The target is an AlpA family transcriptional regulator from Paracoccaceae, or possibly one domain of it: MDKNRLLSRDEVAEIYGISKRFLETAAMRDASPPAVRLGHRTVRYRVADIEAWIEAQTGTTTDRSGSG

The starting binder is a nanobody: QVQLQESGGGLVQAGGSLRLSCAASAAIDGFFFHGWYRQAPGKERAAAAAAYRSGSTRAADSVKGRFTISRDNAKNTVYLQMNSLKPEDTAVYYCAAIRFDGGIQNYWGQGTQVTVSS

Computed backbone of the complex, before any changes:
């Protein structure tokens, strides 16, 4: 999957299993996946940012060199 | 509560291969992340390989091309295939998994020892 592809909340839930409700309520929390706003009500998530956020939830150092 | 149990560790000569298994006590198709981590004596635990529910995988530079992570949903098991092993790969290997369960839930196994002799 292209690491720069922008995903909707539905796509993030379908592809990665992170609930749509979690993503929809993330604005009320400090710890949520980073998002890209497109216009007034359109929110998207970059594939690379979602994957980095997921791995960060383990609390361990990631090796980024050569990743992909 | 999900339990993860690693197996398949042991002693192997340099250049050899091992396959580690991480058996889960629940179905793994709902997990959005699986990872293998390792901790060598006197060092911090570091990532070796990761798999996302999307099918994307990654490996640390030190093991890229030698280690492959895979999943078997029917057996509720995640594997780490380790080829061309080096003495520097000697470590305790841990599996980790993340599932959404009303919040982000992290699970870790207890570890399995891998020792690579020269």
């Amino acid at each position: 999957m292209d690491k720069n592809r922008l995903l909707s909340r539905d796509e993030v839930a379908e592809i990665y299993g992170i609930s749509k409700r979690f993503l929809e309520t993330a604005a009320m929390r400090d710890a949520s996946p980073p998002a890209v706003r497109l216009g007034h009500r359109t929110v998207r998530y970059r594939v690379a940012d979602i994957e980095a956020w997921i791995e960060a939830q383990t609390g361990t150092t990631t090796d980024r060199s050569g990743s992909g | 509560q999900v339990q993860l149990q690693e197996s398949g560790g042991g002693l192997v000569q340099a250049g050899g291969s091992l396959r580690l298994s991480c058996a889960a006590s629940a179905a793994i198709d709902g997990f959005f992340f699986h990872g293998w981590y390792r901790q060598a004596p006197g060092k911090e635990r570091a990532a070796a390989a990761a798999a996302y529910r999307s099918g994307s995988t990654r490996a640390a530079d030190s093991v890229k091309g030698r280690f492959t992570i895979s999943r078997d949903n029917a057996k509720n098991t995640v594997y780490l295939q380790m080829n061309s092993l080096k003495p520097e790969d000697t470590a305790v290997y841990y599996c980790a998994a993340i599932r959404f369960d009303g919040g982000i839930q992290n699970y870790w196994g207890q570890g399995t020892q891998v020792t690579v002799s020269s």

The site includes the target's helical residues E14 to Y16, F22, E51, W53 to E55, Q57 and T58, and its loop residues G17 to S19 and T60 to T62. Numbering is sequential along each chain, without an antibody scheme. Every structure and outcome here is computed, with nothing measured in a lab. Each candidate is made from, and compared with, the best design so far, called the template.

Problem: What does F100->Q do in the binder's CDR3?

Solution: Predicted affinity increases. The phenylalanine rests against target S19 and F22, whereas glutamine hydrogen-bonds to the backbone and side chain of S19. An amide seems well matched to this polar loop residue. The candidate becomes the template.

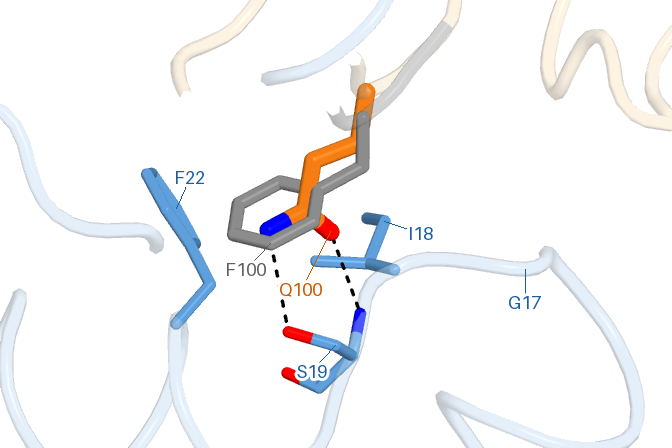
F100->Q beside target G17, I18, S19 and F22, with the old side chain gray, the new one orange and target residues blue. Only one of the repeated predictions is pictured each time, with dashes for its possible hydrogen bonds; the discussion ignores those that don't recur across predictions.

Problem: How does F32->I in CDR1 fare?

Solution: It comes out ahead in the prediction and is kept. Isoleucine retains the ring's contacts with target G17 and I54 but gives up I18, and binder R53 loses its hydrogen bonds to the target backbone at E14 and I15. These losses do not explain the gain, though a smaller nonpolar group may fit more easily.

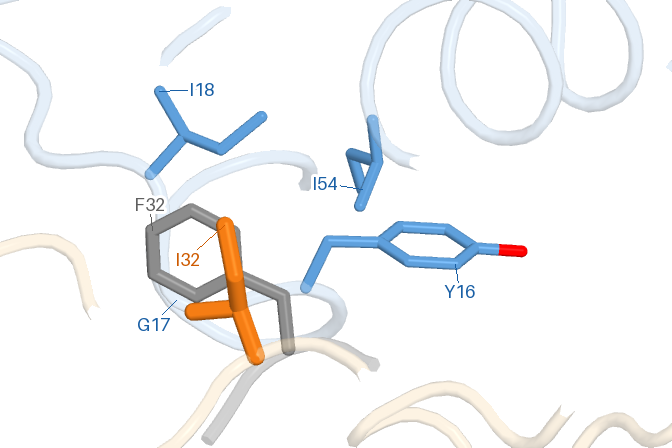
F32->I with target Y16, G17, I18 and I54.

Problem: What follows from adding a hydroxyl in CDR1 with F33->Y?

Solution: The edit is predicted to be neutral, so the template stays. Either ring lies against target I54, E55 and T58, and the hydroxyl adds no hydrogen bond to the target. Binder W108 loses contact with target T58.

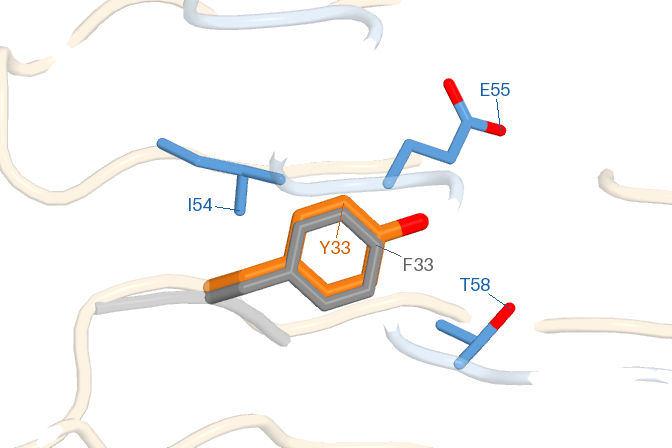
F33->Y with target I54, E55 and T58.

Problem: What happens when I32->D puts an acid in CDR1?

Solution: Predicted affinity decreases sharply, and I32 stays. Isoleucine touches target G17 and I54, but with aspartate the binder cannot be placed reliably, leaving no new contacts to read. Burying a charge beside nonpolar target I54 is a likely cost.

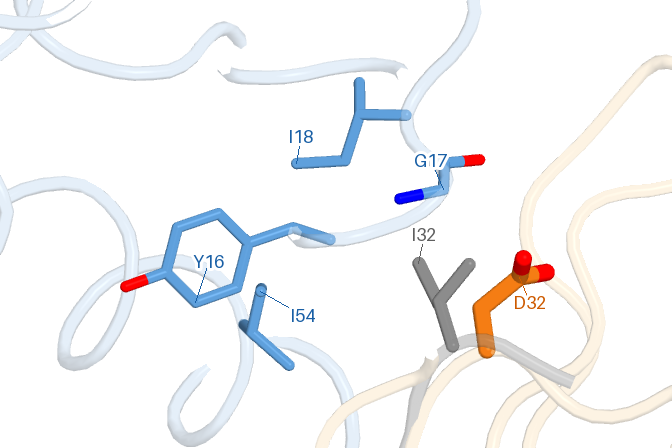
I32->D near target Y16, G17, I18 and I54.

Problem: What is the effect of R58->M in CDR2?

Solution: The candidate comes out level in the prediction and is not adopted. Arginine forms a salt bridge with target E55, which methionine only grazes. That bridge appears to contribute little overall, perhaps because water competes for both charges.

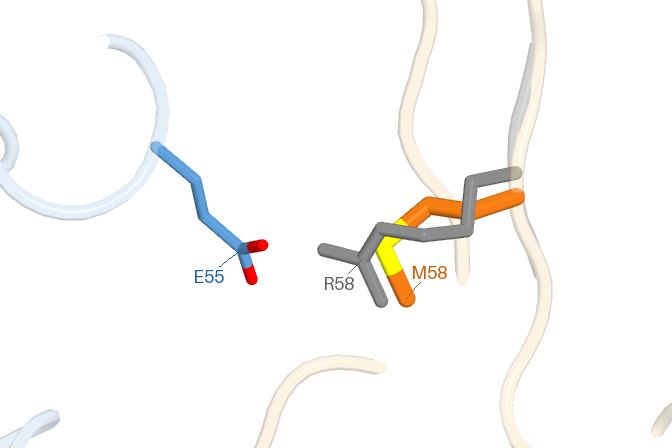
R58->M beside target E55.

Problem: How do F33->Y in CDR1 and I98->L in CDR3 do together?

Solution: The pair is predicted to be beneficial, and both edits enter the template. Tyrosine keeps the ring's contacts with target I54, E55 and T58. Leucine touches target Q57 and T58, as isoleucine does, and also reaches I54, while binder W108 leaves target T58. Since F33->Y alone is neutral, the added nonpolar contact plausibly helps, although leucine may depend on having the tyrosine present.

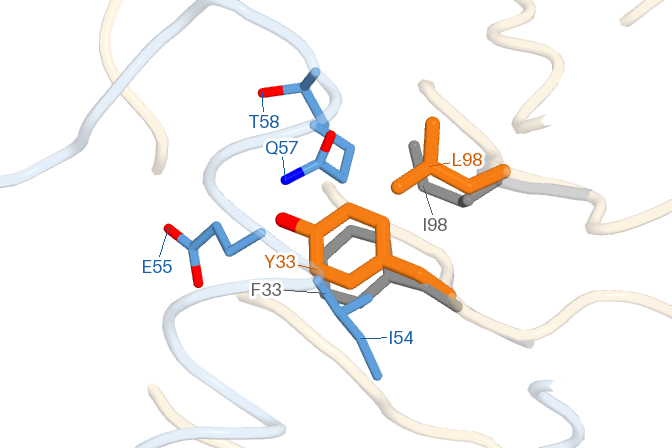
F33->Y and I98->L with target I54, E55, Q57 and T58.

Problem: What if Q100->F now restores the original CDR3 ring?

Solution: Predicted affinity is about unchanged, and Q100 stays. Hydrogen bonds to target S19 give way to ring contacts with I18, S19 and F22. The binder shifts, and its I104 loses target F22. Glutamine's earlier advantage therefore seems to depend on the surrounding residues.

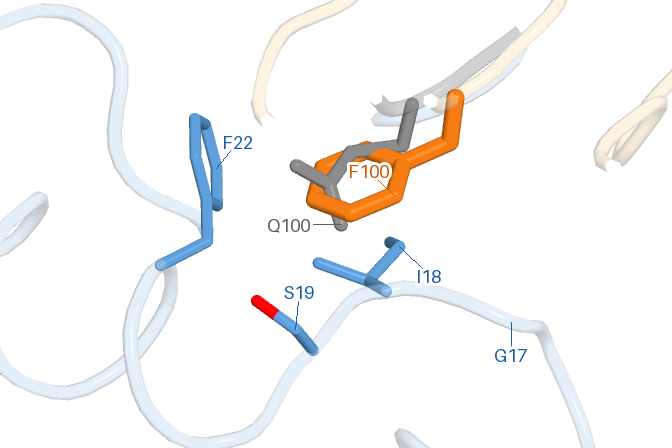
Q100->F with target G17, I18, S19 and F22.

Problem: How does N106->L in CDR3 compare?

Solution: It is predicted to be neutral and is left out. Asparagine hydrogen-bonds to the backbone of target T58, while leucine simply leans on that residue. The new contact may offset the lost bond, or neither may matter much.

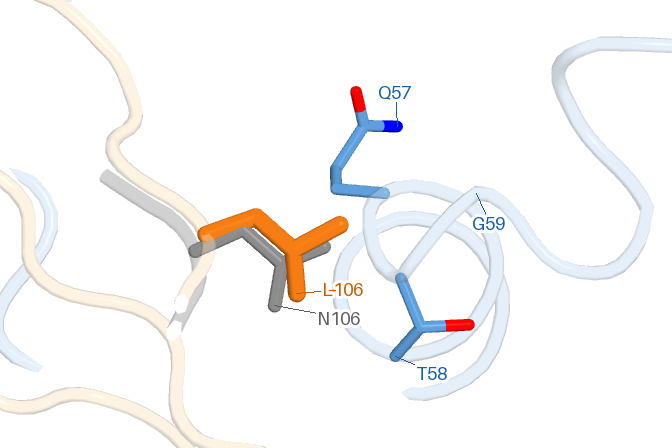
N106->L beside target Q57, T58 and G59.

Problem: What does a positive charge from Y33->K do in CDR1?

Solution: The candidate falls far behind in the prediction, so Y33 stays. Tyrosine covers target I54, E55 and T58. Lysine still touches I54, and forms a salt bridge with E55 and a hydrogen bond to T58. However, the binder moves: its framework Y37 loses a hydrogen bond to target T58 and contact with T60, and its Y52 loses a bond to the backbone of target E51. The new polar links apparently cannot replace a ring that helps seat the interface.

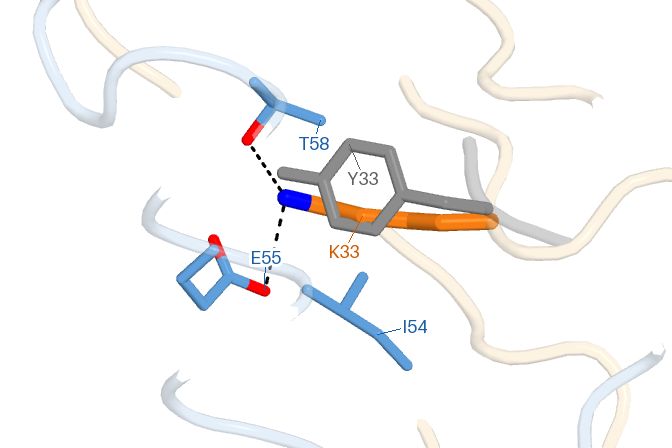
Y33->K with target I54, E55 and T58.

Problem: What comes of lengthening a CDR3 amide with N106->Q?

Solution: Predicted affinity holds steady, and so does the template. The hydrogen bond moves from the backbone of target T58 to that of Q57, and glutamine touches target T58 and T61. Binder Y37 loses target T60. Position 106 seems to accept several arrangements.

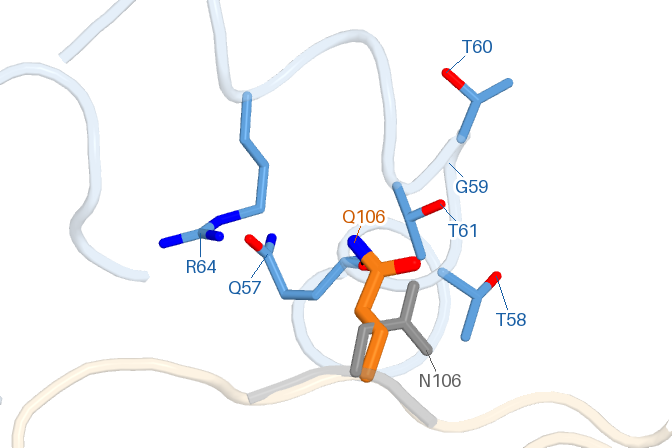
N106->Q with target Q57 through T61 and R64.

Problem: How does I32->K in CDR1 turn out?

Solution: It is predicted to be strongly deleterious and is discarded. In place of isoleucine's contacts with target G17 and I54, there is no dependable binding arrangement. With both charges faring badly, this spot probably calls for a nonpolar side chain.

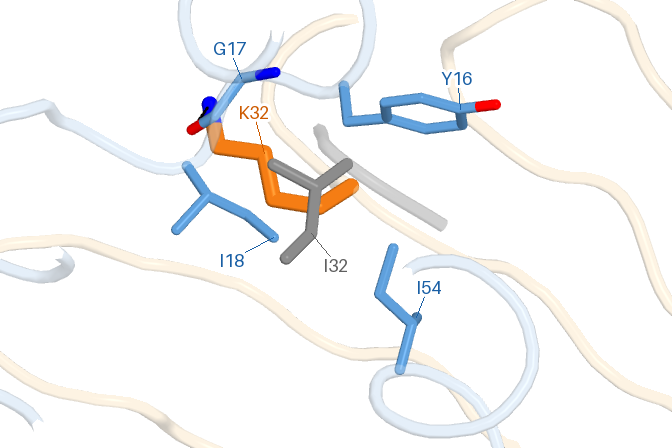
I32->K near target Y16, G17, I18 and I54.

Problem: What does the extra methyl of S54->T do in CDR2?

Solution: Predicted affinity decreases, and serine is retained. Binder S54 touches target Y16 and makes a backbone-to-backbone hydrogen bond with target I15. Threonine touches both but loses the bond, perhaps because its branch keeps the backbones apart.

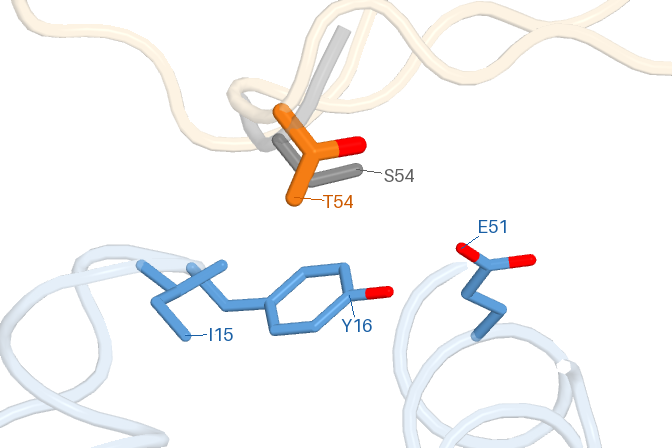
S54->T with target I15, Y16 and E51.

Problem: Where does S56->R in CDR2 leave the design?

Solution: It is about level in the prediction, so S56 stays. Serine's hydrogen bond to target E51 becomes a salt bridge. Arginine also reaches target M1, K3 and V47 and bonds to the M1 backbone, while binder S54 gains a hydrogen bond to target Y16. The cost of ordering a long, flexible side chain may cancel these additions.

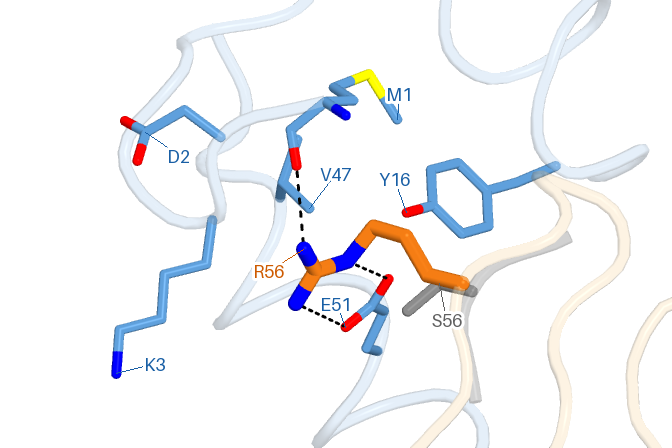
S56->R among target M1, D2, K3, Y16, V47 and E51.

Problem: What is the result of Y33->M in CDR1?

Solution: This edit is predicted to be deleterious and is dropped. Methionine keeps target I54 and E55 but misses T58. Binder Y37 also loses its close fit against target T58, and binder I104 leaves target W53. Binder I32 trades target G17 for I18, and binder R53 gains a bond to the target I15 backbone. As with lysine, a flexible chain seems a poor substitute for the ring.

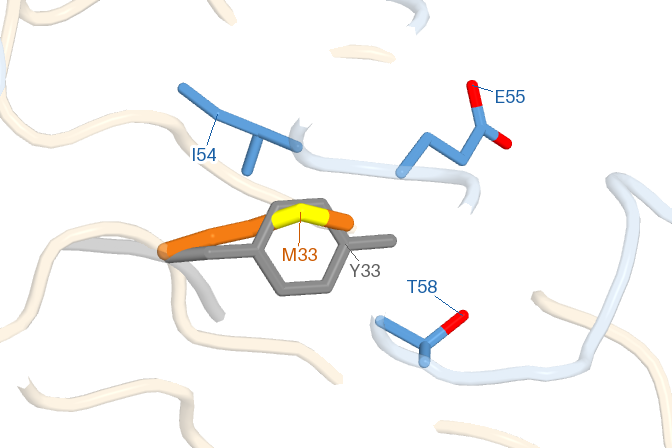
Y33->M with target I54, E55 and T58.

Problem: How does S54->V in CDR2 fare?

Solution: It comes out behind in the prediction and is not kept. Valine touches target I15 but lacks serine's backbone bond to it and the contact with Y16. The binder shifts, its W108 gaining target T58 and its Y37 losing target T60. Valine branches just as threonine does, supporting the inference that space is tight.

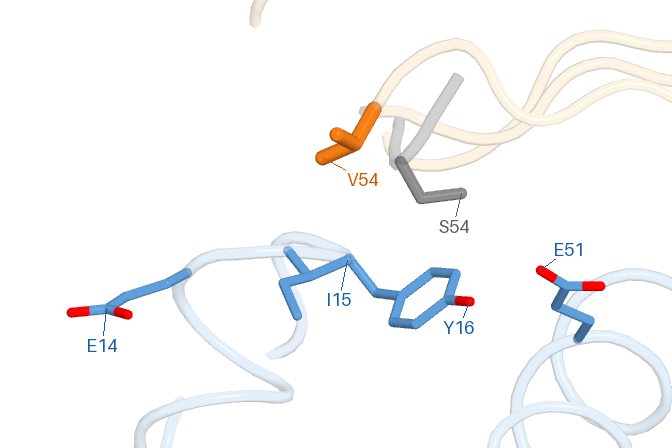
S54->V near target E14, I15, Y16 and E51.

Problem: What happens with G103->R in CDR3?

Solution: The edit is predicted to be neutral, and glycine stays. Both residues only brush target F22, suggesting that this position lies at the rim of the interface.

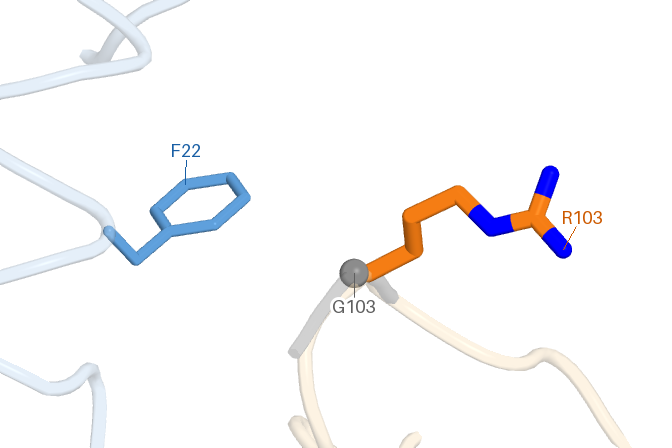
G103->R beside target F22.

Problem: What do S56->Y in CDR2 and L98->W in CDR3 do together?

Solution: Predicted affinity decreases greatly, and neither is kept. Tyrosine lies against target M1 and E51 without serine's hydrogen bond to E51. Tryptophan retains leucine's contacts with target I54 and T58 and bonds to the I54 backbone, but loses Q57. The binder is displaced, and its Y37 leaves target T60. Added bulk or the lost bond could be responsible, but neither edit is tested alone.

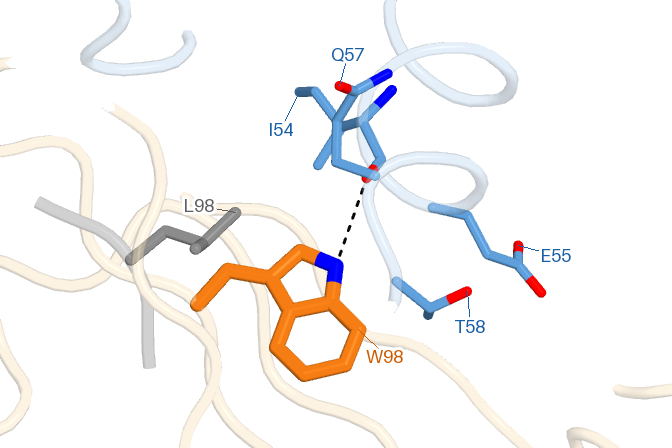
L98->W with target I54, E55, Q57 and T58.

Problem: What does S56->V do in CDR2?

Solution: The candidate comes out far behind in the prediction and is set aside. Valine loses the hydrogen bond to target E51 and scarcely reaches M1, Y16 or E51. The binder repositions, its R58 switching salt bridge partner from target E55 to E51. Since arginine is tolerated at binder position 56, a polar partner for target E51 seems to matter more than small size.

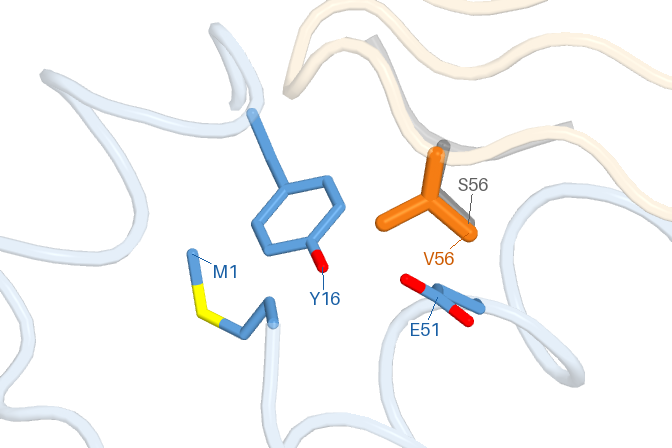
S56->V near target M1, Y16 and E51.

The best design carries F32->I, F33->Y, I98->L and F100->Q, and comes out far ahead of the start in the prediction, with a confidently modelled interface: QVQLQESGGGLVQAGGSLRLSCAASAAIDGFIYHGWYRQAPGKERAAAAAAYRSGSTRAADSVKGRFTISRDNAKNTVYLQMNSLKPEDTAVYYCAALRQDGGIQNYWGQGTQVTVSS

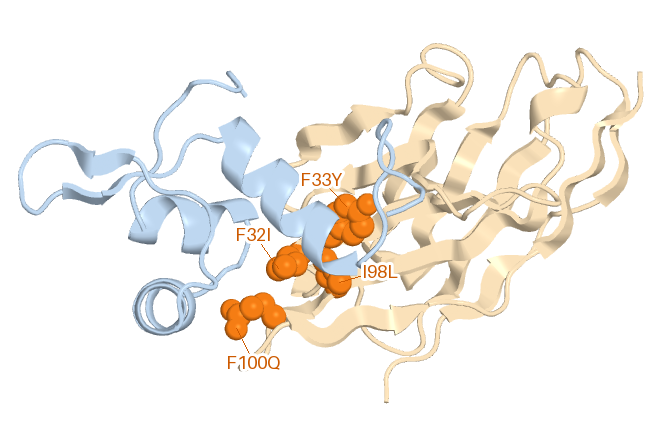
The whole final complex, with the target pale blue, the binder pale orange and side chains that differ from the start as orange spheres.

Against this target, the predictions favor a largely nonpolar cluster around target I54: isoleucine at binder position 32, an aromatic ring at 33 and leucine at 98, the last tested only alongside Y33. Binder Y37, Y52 and I104 add surrounding contacts, though no edit tests them. In CDR2, the predictions favor a small serine at 54, whose backbone meets target I15, and a hydrogen-bond donor such as serine or arginine at 56, facing target E51.

Glutamine at binder position 100 suits target S19, although phenylalanine does about as well in the later template, and binder positions 58, 103 and 106 tolerate the edits tried. The changes to avoid in the binder, as modelled, are a charge at 32, a flexible chain replacing the ring at 33, threonine or valine at 54, valine at 56, and the bulky pairing of Y56 with W98.